# Editing a nanobody against a nuclear transport factor 2 family protein

Target, a nuclear transport factor 2 family protein from Actinomycetes: MLEHVPDLTFELVSLRVGEDFWVVQWKVTGTSASGAGVNVDLADFVLVENGAVKEKHSYVDGVAMQAALAPAEGAS

Starting nanobody (VHH): QVQLVESGGGLVQAGGSLRLSCAASGRLSSNTLMGWFRQAPGKEREFVAAILLINGRTYYADSVKGRFTISRDNAKNTVYLQMNSLKPEDTAVYYCAALDLLLYSLGRENADYWGQGTQVTVSS

Predicted starting complex, target first:
């Protein structure tokens, strides 16, 4: 999903590291293809086994994402 | 391409200390988590310690907290693992790793690099 919005910036907000996982929180900002501003939170949970990623689960603020992808309404 | 070269392993008595170094050749992004994993014979590779390059925050496995310290040389592409109060159960091959958290989140290639490992042996 986010890979299809080319003008995005990811800011690392936090990182938690466990024995075989990490959780990273990104703040994603930029401009959507429609010209609307993007300002959403994203979290990835990554499970690692023997030095390789086994599972990756991404969580995004769906309400903020829907608002960011909506057509522009005369913002100034 | 990034290459990681470990050094500083060896044989040490229980209770002793060693300092591992990992030098990176090539450019690492600021979103890189750089650190150490270890693998003892017959066991899975396990996390030991890491430092996040953008802000210097450190992370440790519970088994090494208070005994190991990871640090970075700001002038160099090098991280260090100071290992104090070593125990026989710390015996393992220690691997340096550099993990680009952003590339992992984006599902992109070349998100991680690994060294060839350095042996640490702690005699009782």
């Amino acid at each position: 999903m986010l890979e299809h919005v080319p003008d995005l910036t990811f800011e690392l907000v936090s990182l938690r590291v466990g024995e075989d996982f990490w959780v990273v929180q990104w703040k994603v900002t930029g401009t959507s293809a429609s010209g609307a501003g993007v300002n959403v939170d994203l979290a990835d949970f990554v499970l690692v086994e023997n030095g390789a990623v086994k599972e990756k689960h991404s969580y995004v603020d769906g309400v903020a994402m829907q608002a960011a992808l909506a057509p522009a309404e005369g913002a100034s | 391409q990034v290459q990681l070269v470990e050094s500083g392993g060896g044989l040490v008595q229980a209770g002793g200390s060693l300092r591992l170094s990992c030098a990176a050749s090539g450019r690492l992004s600021s979103n890189t988590l750089m650190g150490w994993f270890r693998q003892a014979p017959g066991k899975e590779r396990e996390f030991v310690a890491a430092i996040l390059l953008i802000n210097g925050r450190t992370y440790y496995a519970d088994s090494v907290k208070g005994r190991f310290t990871i640090s970075r040389d700001n002038a160099k592409n090098t991280v260090y693992l100071q290992m104090n109060s070593l125990k026989p159960e710390d015996t393992a091959v220690y691997y340096c790793a550099a993990l680009d958290l952003l590339l992992y989140s984006l599902g992109r290639e070349n998100a991680d690099y690994w060294g060839q490992g350095t042996q640490v042996t702690v005699s009782s």

The site is a largely hydrophobic stretch of target strands, including Phe10, Leu15, Val17, Trp22 and Trp26, with polar Asp44 and Lys56 alongside. All three binder CDRs and some framework residues touch the target. Numbering is sequential along each chain and follows no antibody scheme.

Every structure and effect on binding described here comes from computation, not experiment. Each design is compared with the template, the best design so far, which is initially the starting nanobody.

## 1. L102F and L106Y

Both CDR3 leucines rest against target Phe10, and Leu102 also meets target Trp26. Together, L102F and L106Y amount to a large predicted loss for binding. No reliable binding pose emerges, possibly because two added rings crowd an already aromatic patch.

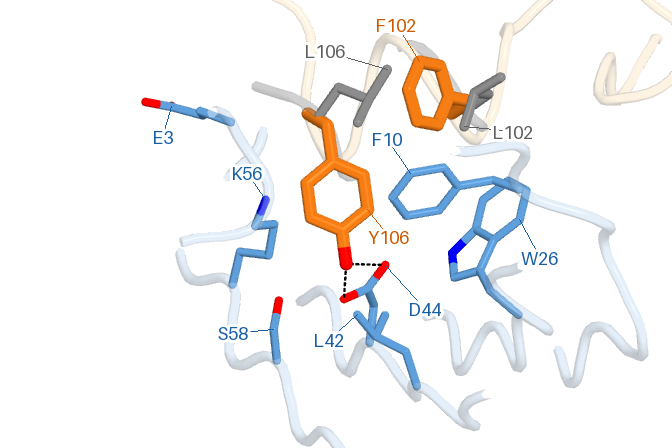
L102F and L106Y near target Phe10 and Trp26, with old side chains gray, new ones orange and target residues blue. Only one of the repeated predictions is pictured each time, with dashes for its possible hydrogen bonds; the text follows the consensus of the predictions, so the two can differ.

## 2. L99Y and S105H

In CDR3, Leu99 touches target Trp22, while Ser105 hydrogen-bonds to target Trp26 and Asp44 and, through its backbone, Lys56. The edits are predicted to benefit binding, and this design becomes the template.

Tyr99 keeps its contact and adds a hydrogen bond to the target Gly51 backbone. His105 retains the bonds to target Asp44 and Lys56 and packs against Phe10, Trp26 and Leu42. Both rings plausibly help by combining broad packing with a polar group.

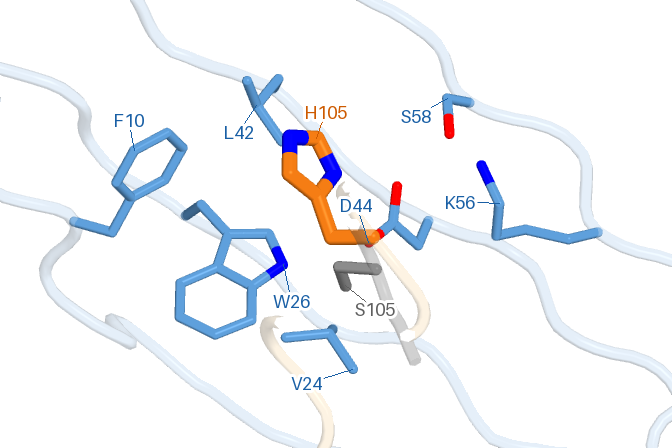
S105H among target Phe10, Trp26, Leu42, Asp44 and Lys56.

## 3. Y59W and L101V

Tyr59 in CDR2 lies on target Leu15 and Val17 and hydrogen-bonds to the Leu15 backbone. Leu101 in CDR3 nestles among target Leu15, Trp22, Val24 and Trp26. The variant shows a large predicted affinity loss and cannot be placed with confidence. Tryptophan lacks the tyrosine hydroxyl and valine is shorter than leucine, so either edit could be responsible.

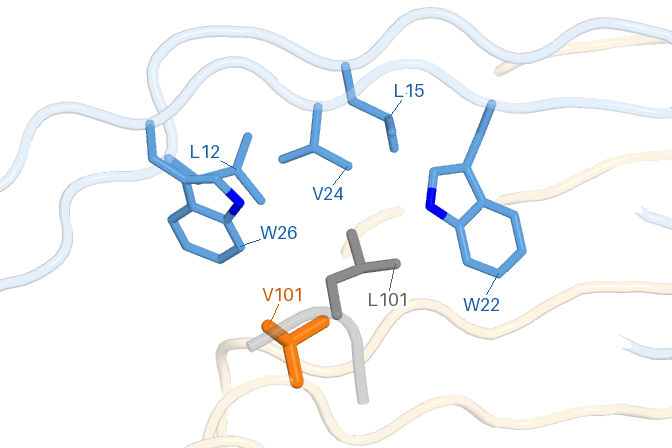
L101V overlaid on the template's pose, near target Leu15, Trp22, Val24 and Trp26.

## 4. L33H and Y104T

Leu33 in CDR1 contacts target Leu15, and Tyr104 in CDR3 covers target Trp22 and Val53. The modelled grip on the target loosens. His33 keeps target Leu15 and adds Trp22, but Thr104 exchanges both partners for target Val46. A small polar residue may cover this hydrophobic patch poorly.

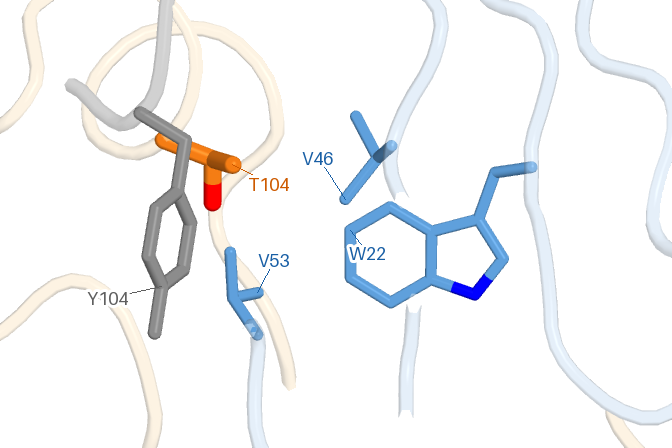
Y104T beside target Trp22, Val46 and Val53.

## 5. L33V and L102W

Binder Leu33 sits against target Leu15, and binder Leu102 against target Phe10 and Trp26. This design is expected to come out far behind the template. Both new residues keep those partners, but binder His105 loses its packing with target Phe10 and Trp26. The bulky Trp102 may displace it.

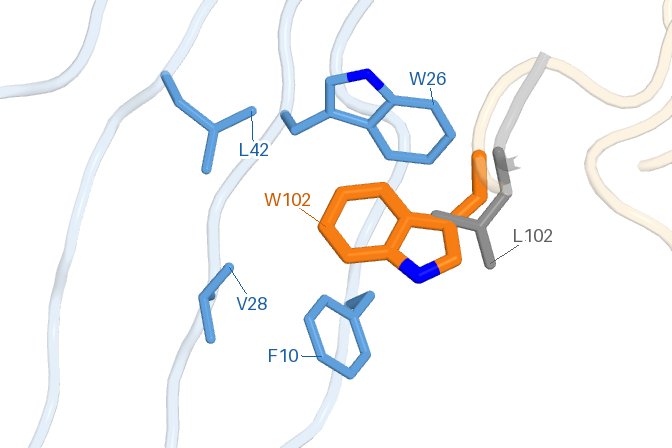
L102W near target Phe10, Trp26, Val28 and Leu42.

## 6. L101P, L102M and L106V

Binder Leu101 and Leu102 span the hydrophobic surface around target Trp26, whereas binder Leu106 only grazes target Phe10. The three edits represent a large predicted loss for binding, with no dependable pose. Proline could distort CDR3, although its effect is not isolated.

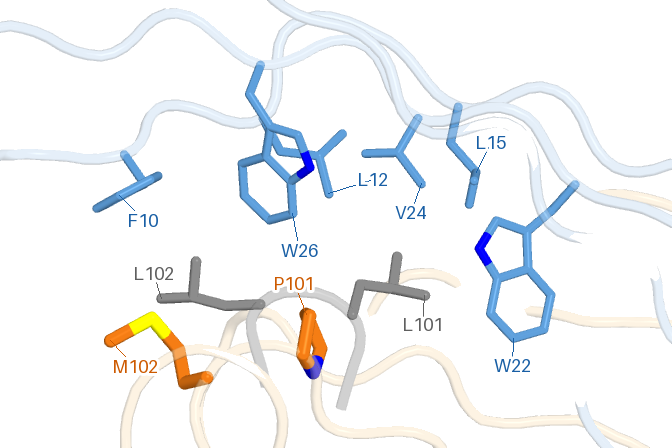
L101P and L102M overlaid on the template's pose, near target Phe10, Leu15, Trp22 and Trp26.

## 7. S30R and H105F

Ser30 in CDR1 has no stable target contact. Binder His105 packs around target Trp26 and hydrogen-bonds to target Asp44. The pair is predicted to be detrimental to binding. Arg30 also makes no lasting contact, while Phe105 preserves the packing but cannot bond to target Asp44. Leaving that carboxylate without its partner is the likeliest cost.

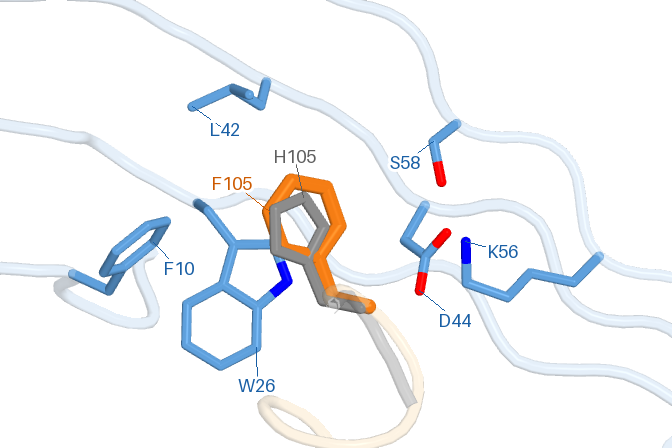
H105F among target Phe10, Trp26, Leu42 and Asp44.

## 8. N31G and Y59D

Asn31 in CDR1 touches target Trp26, and binder Tyr59 covers target Leu15 and Val17. Predicted affinity falls sharply, and the pose becomes uncertain. Glycine removes a side chain and aspartate puts a short, charged one by a hydrophobic strand, so both probably sacrifice packing.

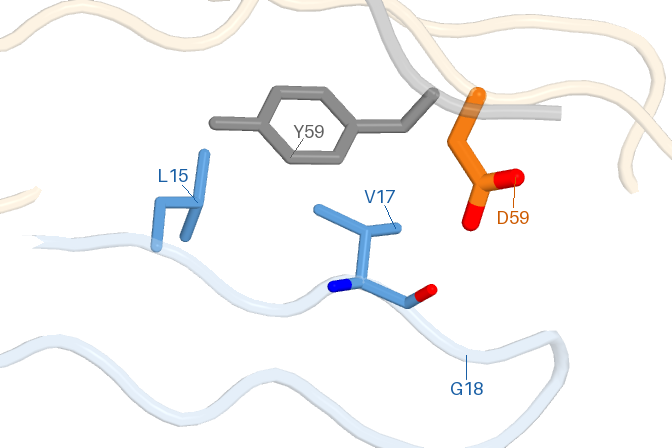
Y59D near target Leu15, Val17 and Gly18.

## 9. I54L and D112E

Neither Ile54 in CDR2 nor Asp112 in CDR3 contacts the target consistently. The modelled grip tightens, and the design becomes the template. Leu54 now meets target Leu12 and Glu112 brushes target Gly51, although binder His105 loses its packing with target Trp26. A little extra reach at the interface rim may explain the gain.

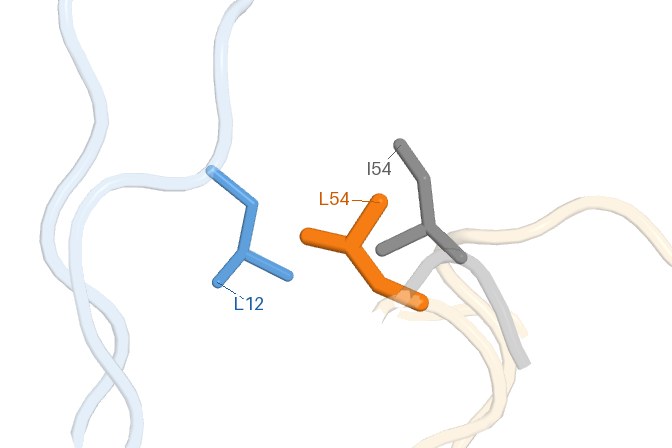
I54L beside target Leu12.

## 10. Y104I and E109P

Binder Tyr104 lies against target Trp22 and Val53, while Glu109 in CDR3 has no regular partner. This design is expected to come out ahead of the template, and replaces it.

Ile104 keeps only target Val53, and Pro109 makes no steady contact. Binder Leu33 gains target Trp22 and binder Tyr99 gains target Val53, but framework contacts with target Glu19 and Asn50 diminish. These mixed changes do not clearly explain the result, though proline may stiffen the loop.

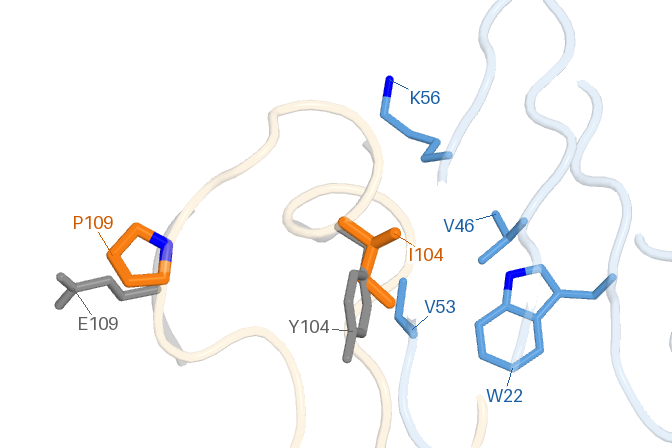
Y104I and E109P, with target Trp22, Val46, Val53 and Lys56.

## 11. I104E and H105R

Binder Ile104 touches target Val53, and binder His105 hydrogen-bonds to target Asp44 and Lys56. The edits are a predicted loss for binding.

Arg105 forms a salt bridge with target Asp44 and a hydrogen bond with target Ser58, but brings its positive charge near target Lys56. Glu104 gains a backbone bond to that lysine while placing a carboxylate against target Val53. Repulsion and the cost of burying charges may outweigh the new bonds.

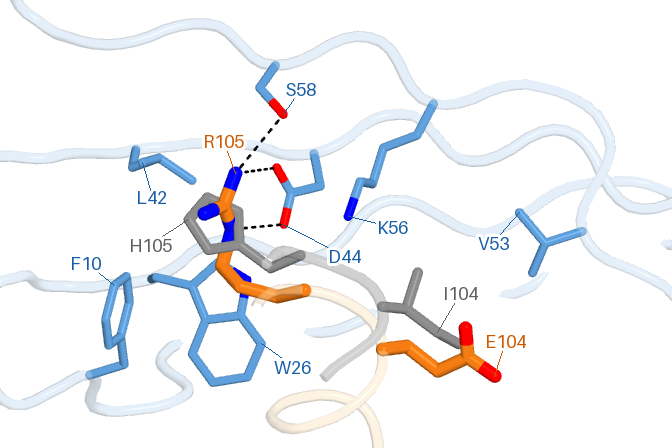
I104E and H105R near target Asp44, Val53, Lys56 and Ser58.

## 12. N31K, L33K and A111N

Binder Asn31 now contacts target Leu12 and Trp26, and binder Leu33 contacts target Leu15 and Trp22. Ala111 in CDR3 has no stable contact. The combination is predicted to benefit binding and becomes the template.

Both lysines keep the same partners, and Asn111 remains unengaged. Binder His105 regains target Trp26 and framework Arg45 recovers a backbone bond to target Asn50, while binder Ile104 loosens from target Val53. Lysine's long hydrocarbon stem may cover hydrophobic residues while its charge stays solvated, but no single edit can be credited.

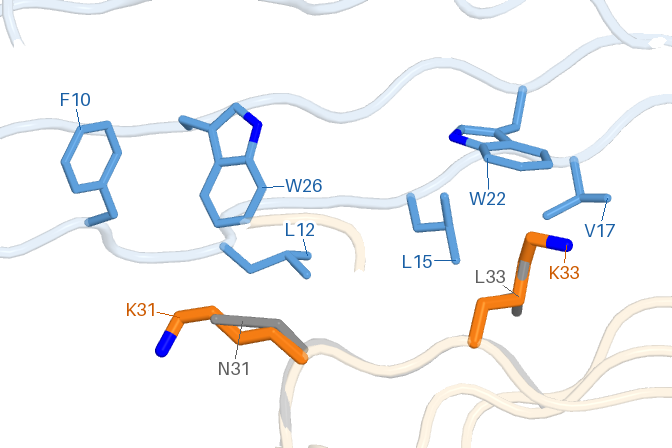
N31K and L33K near target Leu12, Leu15, Trp22 and Trp26.

## 13. Y99W, L101E and L102I

Binder Tyr99 packs against target Trp22 and Val53 and bonds to the Gly51 backbone. Binder Leu101 and Leu102 both meet target Trp26. The variant shows a large predicted affinity loss and has no credible pose. Burying Glu101 among hydrophobic residues is one plausible cause, and removing the Tyr99 hydroxyl is another.

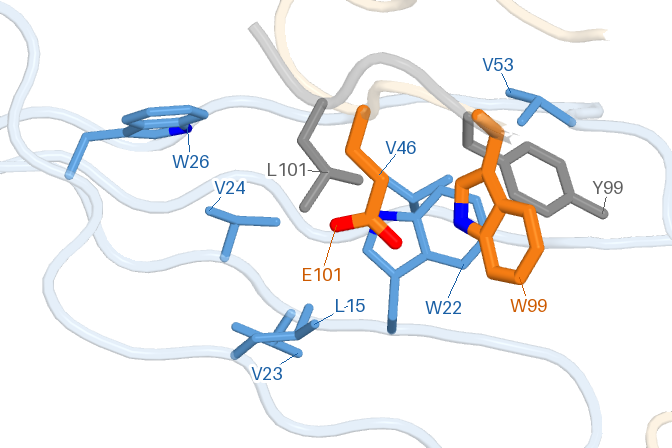
Y99W and L101E overlaid on the template's pose, near target Leu15, Trp22, Trp26 and Val53.

## 14. K33N and Y99D

Binder Lys33 and Tyr99 share target Trp22 and also touch target Leu15 and Val53, respectively. The modelled grip loosens greatly, leaving the binding position unresolved. Two short polar side chains probably cannot cover this nonpolar surface.

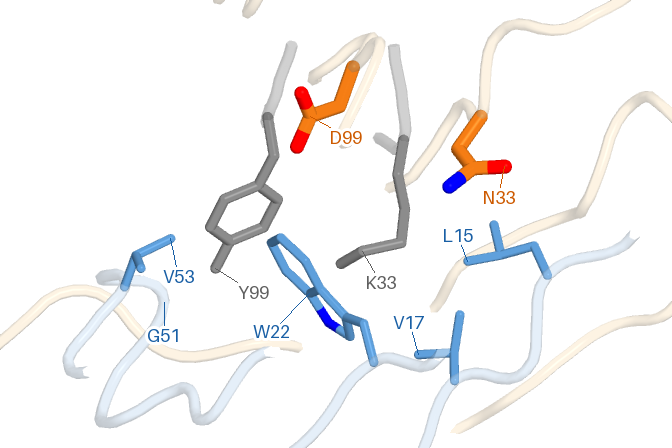
K33N and Y99D near target Leu15, Trp22, Gly51 and Val53.

## 15. L101T and L102W

These binder leucines together cover target Phe10, Leu15, Trp22, Val24 and Trp26. The design is expected to fall far behind the template, and no trustworthy pose results. Threonine may underfill one position while tryptophan, also present in design 5, overfills the other.

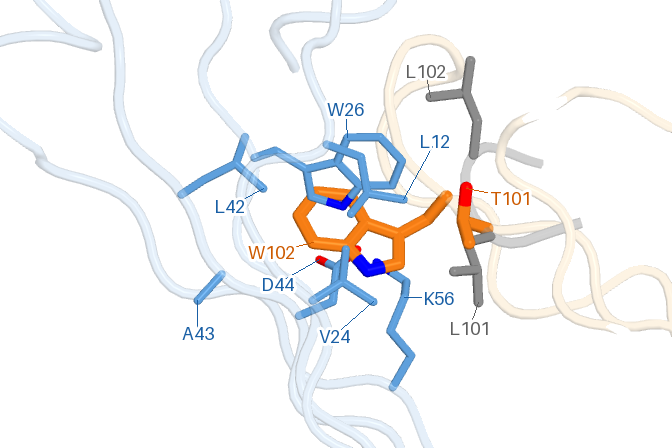
L101T and L102W overlaid on the template's pose, near target Val24, Trp26 and Leu42.

## 16. K31S, K33S and L54I

The CDR1 lysines span target Leu12, Leu15, Trp22 and Trp26, while binder Leu54 now only skims target Leu12. The edits are a large predicted loss for binding.

Ser31 and Ser33 scarcely reach target Trp26 and Leu15, and binder Leu101 shifts from target Leu15 to Leu12. Ile54 keeps its faint contact, so shortening the CDR1 side chains is the more likely cause.

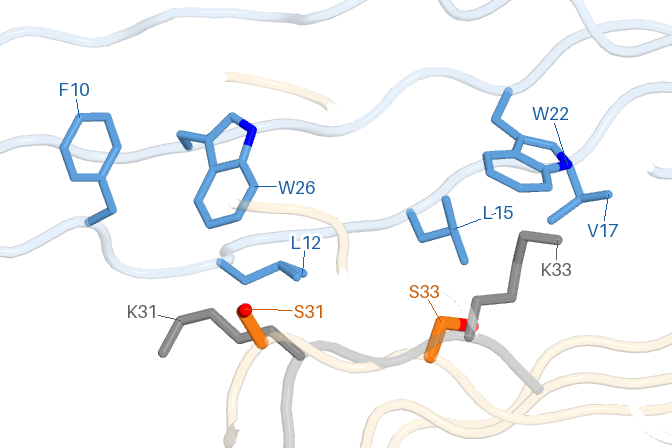
K31S and K33S near target Leu12, Leu15, Trp22 and Trp26.

## 17. L101S, I104Q and E112L

Binder Leu101 sits between target Trp22 and Trp26, and binder Ile104 lightly touches target Trp22, Val53 and Lys56. Binder Glu112 now hydrogen-bonds to the target Val53 backbone. The combination is predicted to be highly detrimental and yields no convincing pose. Serine probably leaves a hydrophobic gap, and a leucine side chain cannot replace glutamate's hydrogen bond.

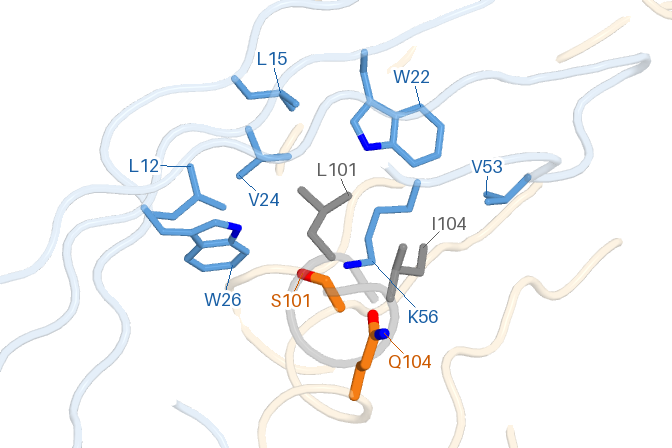
L101S and I104Q overlaid on the template's pose, near target Trp22, Trp26 and Val53.

## 18. Y59W and L101V

The edits from design 3 recur on the current template, where binder Tyr59 and Leu101 still share target Leu15. Predicted affinity drops steeply, again without a settled pose. The intervening improvements apparently do not compensate for changing this pair.

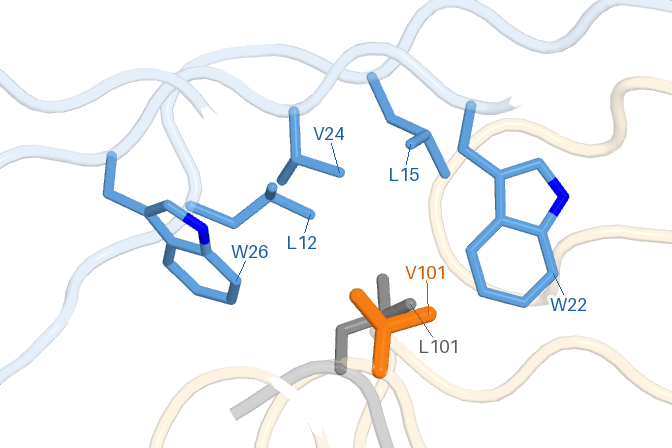
L101V near target Leu12, Leu15, Trp22, Val24 and Trp26.

## 19. L101I and I104W

Binder Leu101 contacts target Leu15, Trp22, Val24 and Trp26, while binder Ile104 has only glancing contacts around target Val53. The modelled grip loosens markedly, and no pose is well supported. Isoleucine matches leucine's size but branches nearer the backbone, so shape may matter at 101. The bulk of Trp104 could equally be responsible.

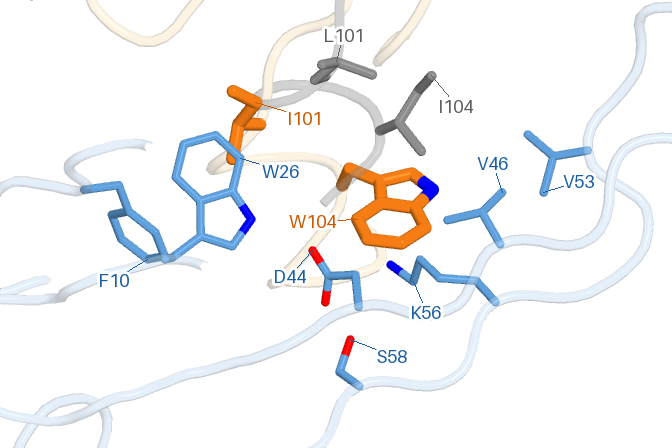
L101I and I104W overlaid on the template's pose, near target Trp26, Val53 and Lys56.

## The resulting design

Design 12 is the best overall, with a confidently modelled interface and far better predicted binding than the start. It carries N31K, L33K, I54L, L99Y, Y104I, S105H, E109P, A111N and D112E.

Final sequence: QVQLVESGGGLVQAGGSLRLSCAASGRLSSKTKMGWFRQAPGKEREFVAAILLLNGRTYYADSVKGRFTISRDNAKNTVYLQMNSLKPEDTAVYYCAAYDLLLIHLGRPNNEYWGQGTQVTVSS

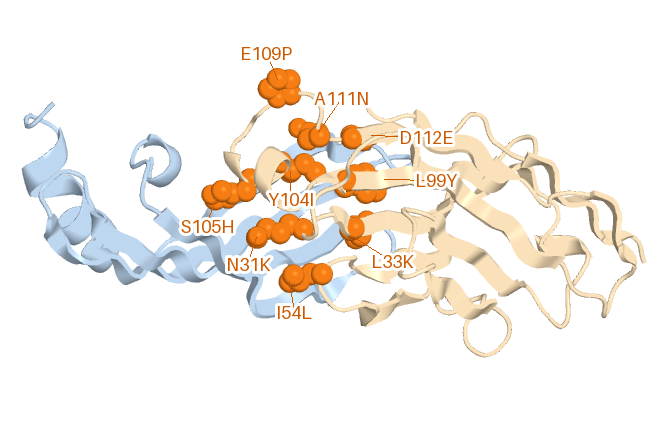
The final complex, with the target pale blue, the binder pale orange and side chains that differ from the start as orange spheres.

## What the target wants

The predictions favor close hydrophobic coverage of target Phe10, Leu15, Trp22 and Trp26, centered on binder Leu101 and Leu102. Every design changing either leucine fares far worse, although each also carries another edit. Long side chains such as lysine suit binder positions 31 and 33, and Leu52 and framework Phe47 extend the covered surface.

The favored polar contacts come mostly from rings that also pack. Binder Tyr59 and Tyr99 bond to the target backbone at Leu15 and Gly51, and binder His105 bonds to target Asp44. At the rim, binder Glu112 adds a bond to the target Val53 backbone, and isoleucine is accepted at binder position 104.

The predictions argue against short polar replacements over the hydrophobic strands, larger rings at binder position 102, and charges at 101 or the 104–105 pair. At 105, the preferred side chain partners target Asp44 without bringing a full positive charge next to target Lys56.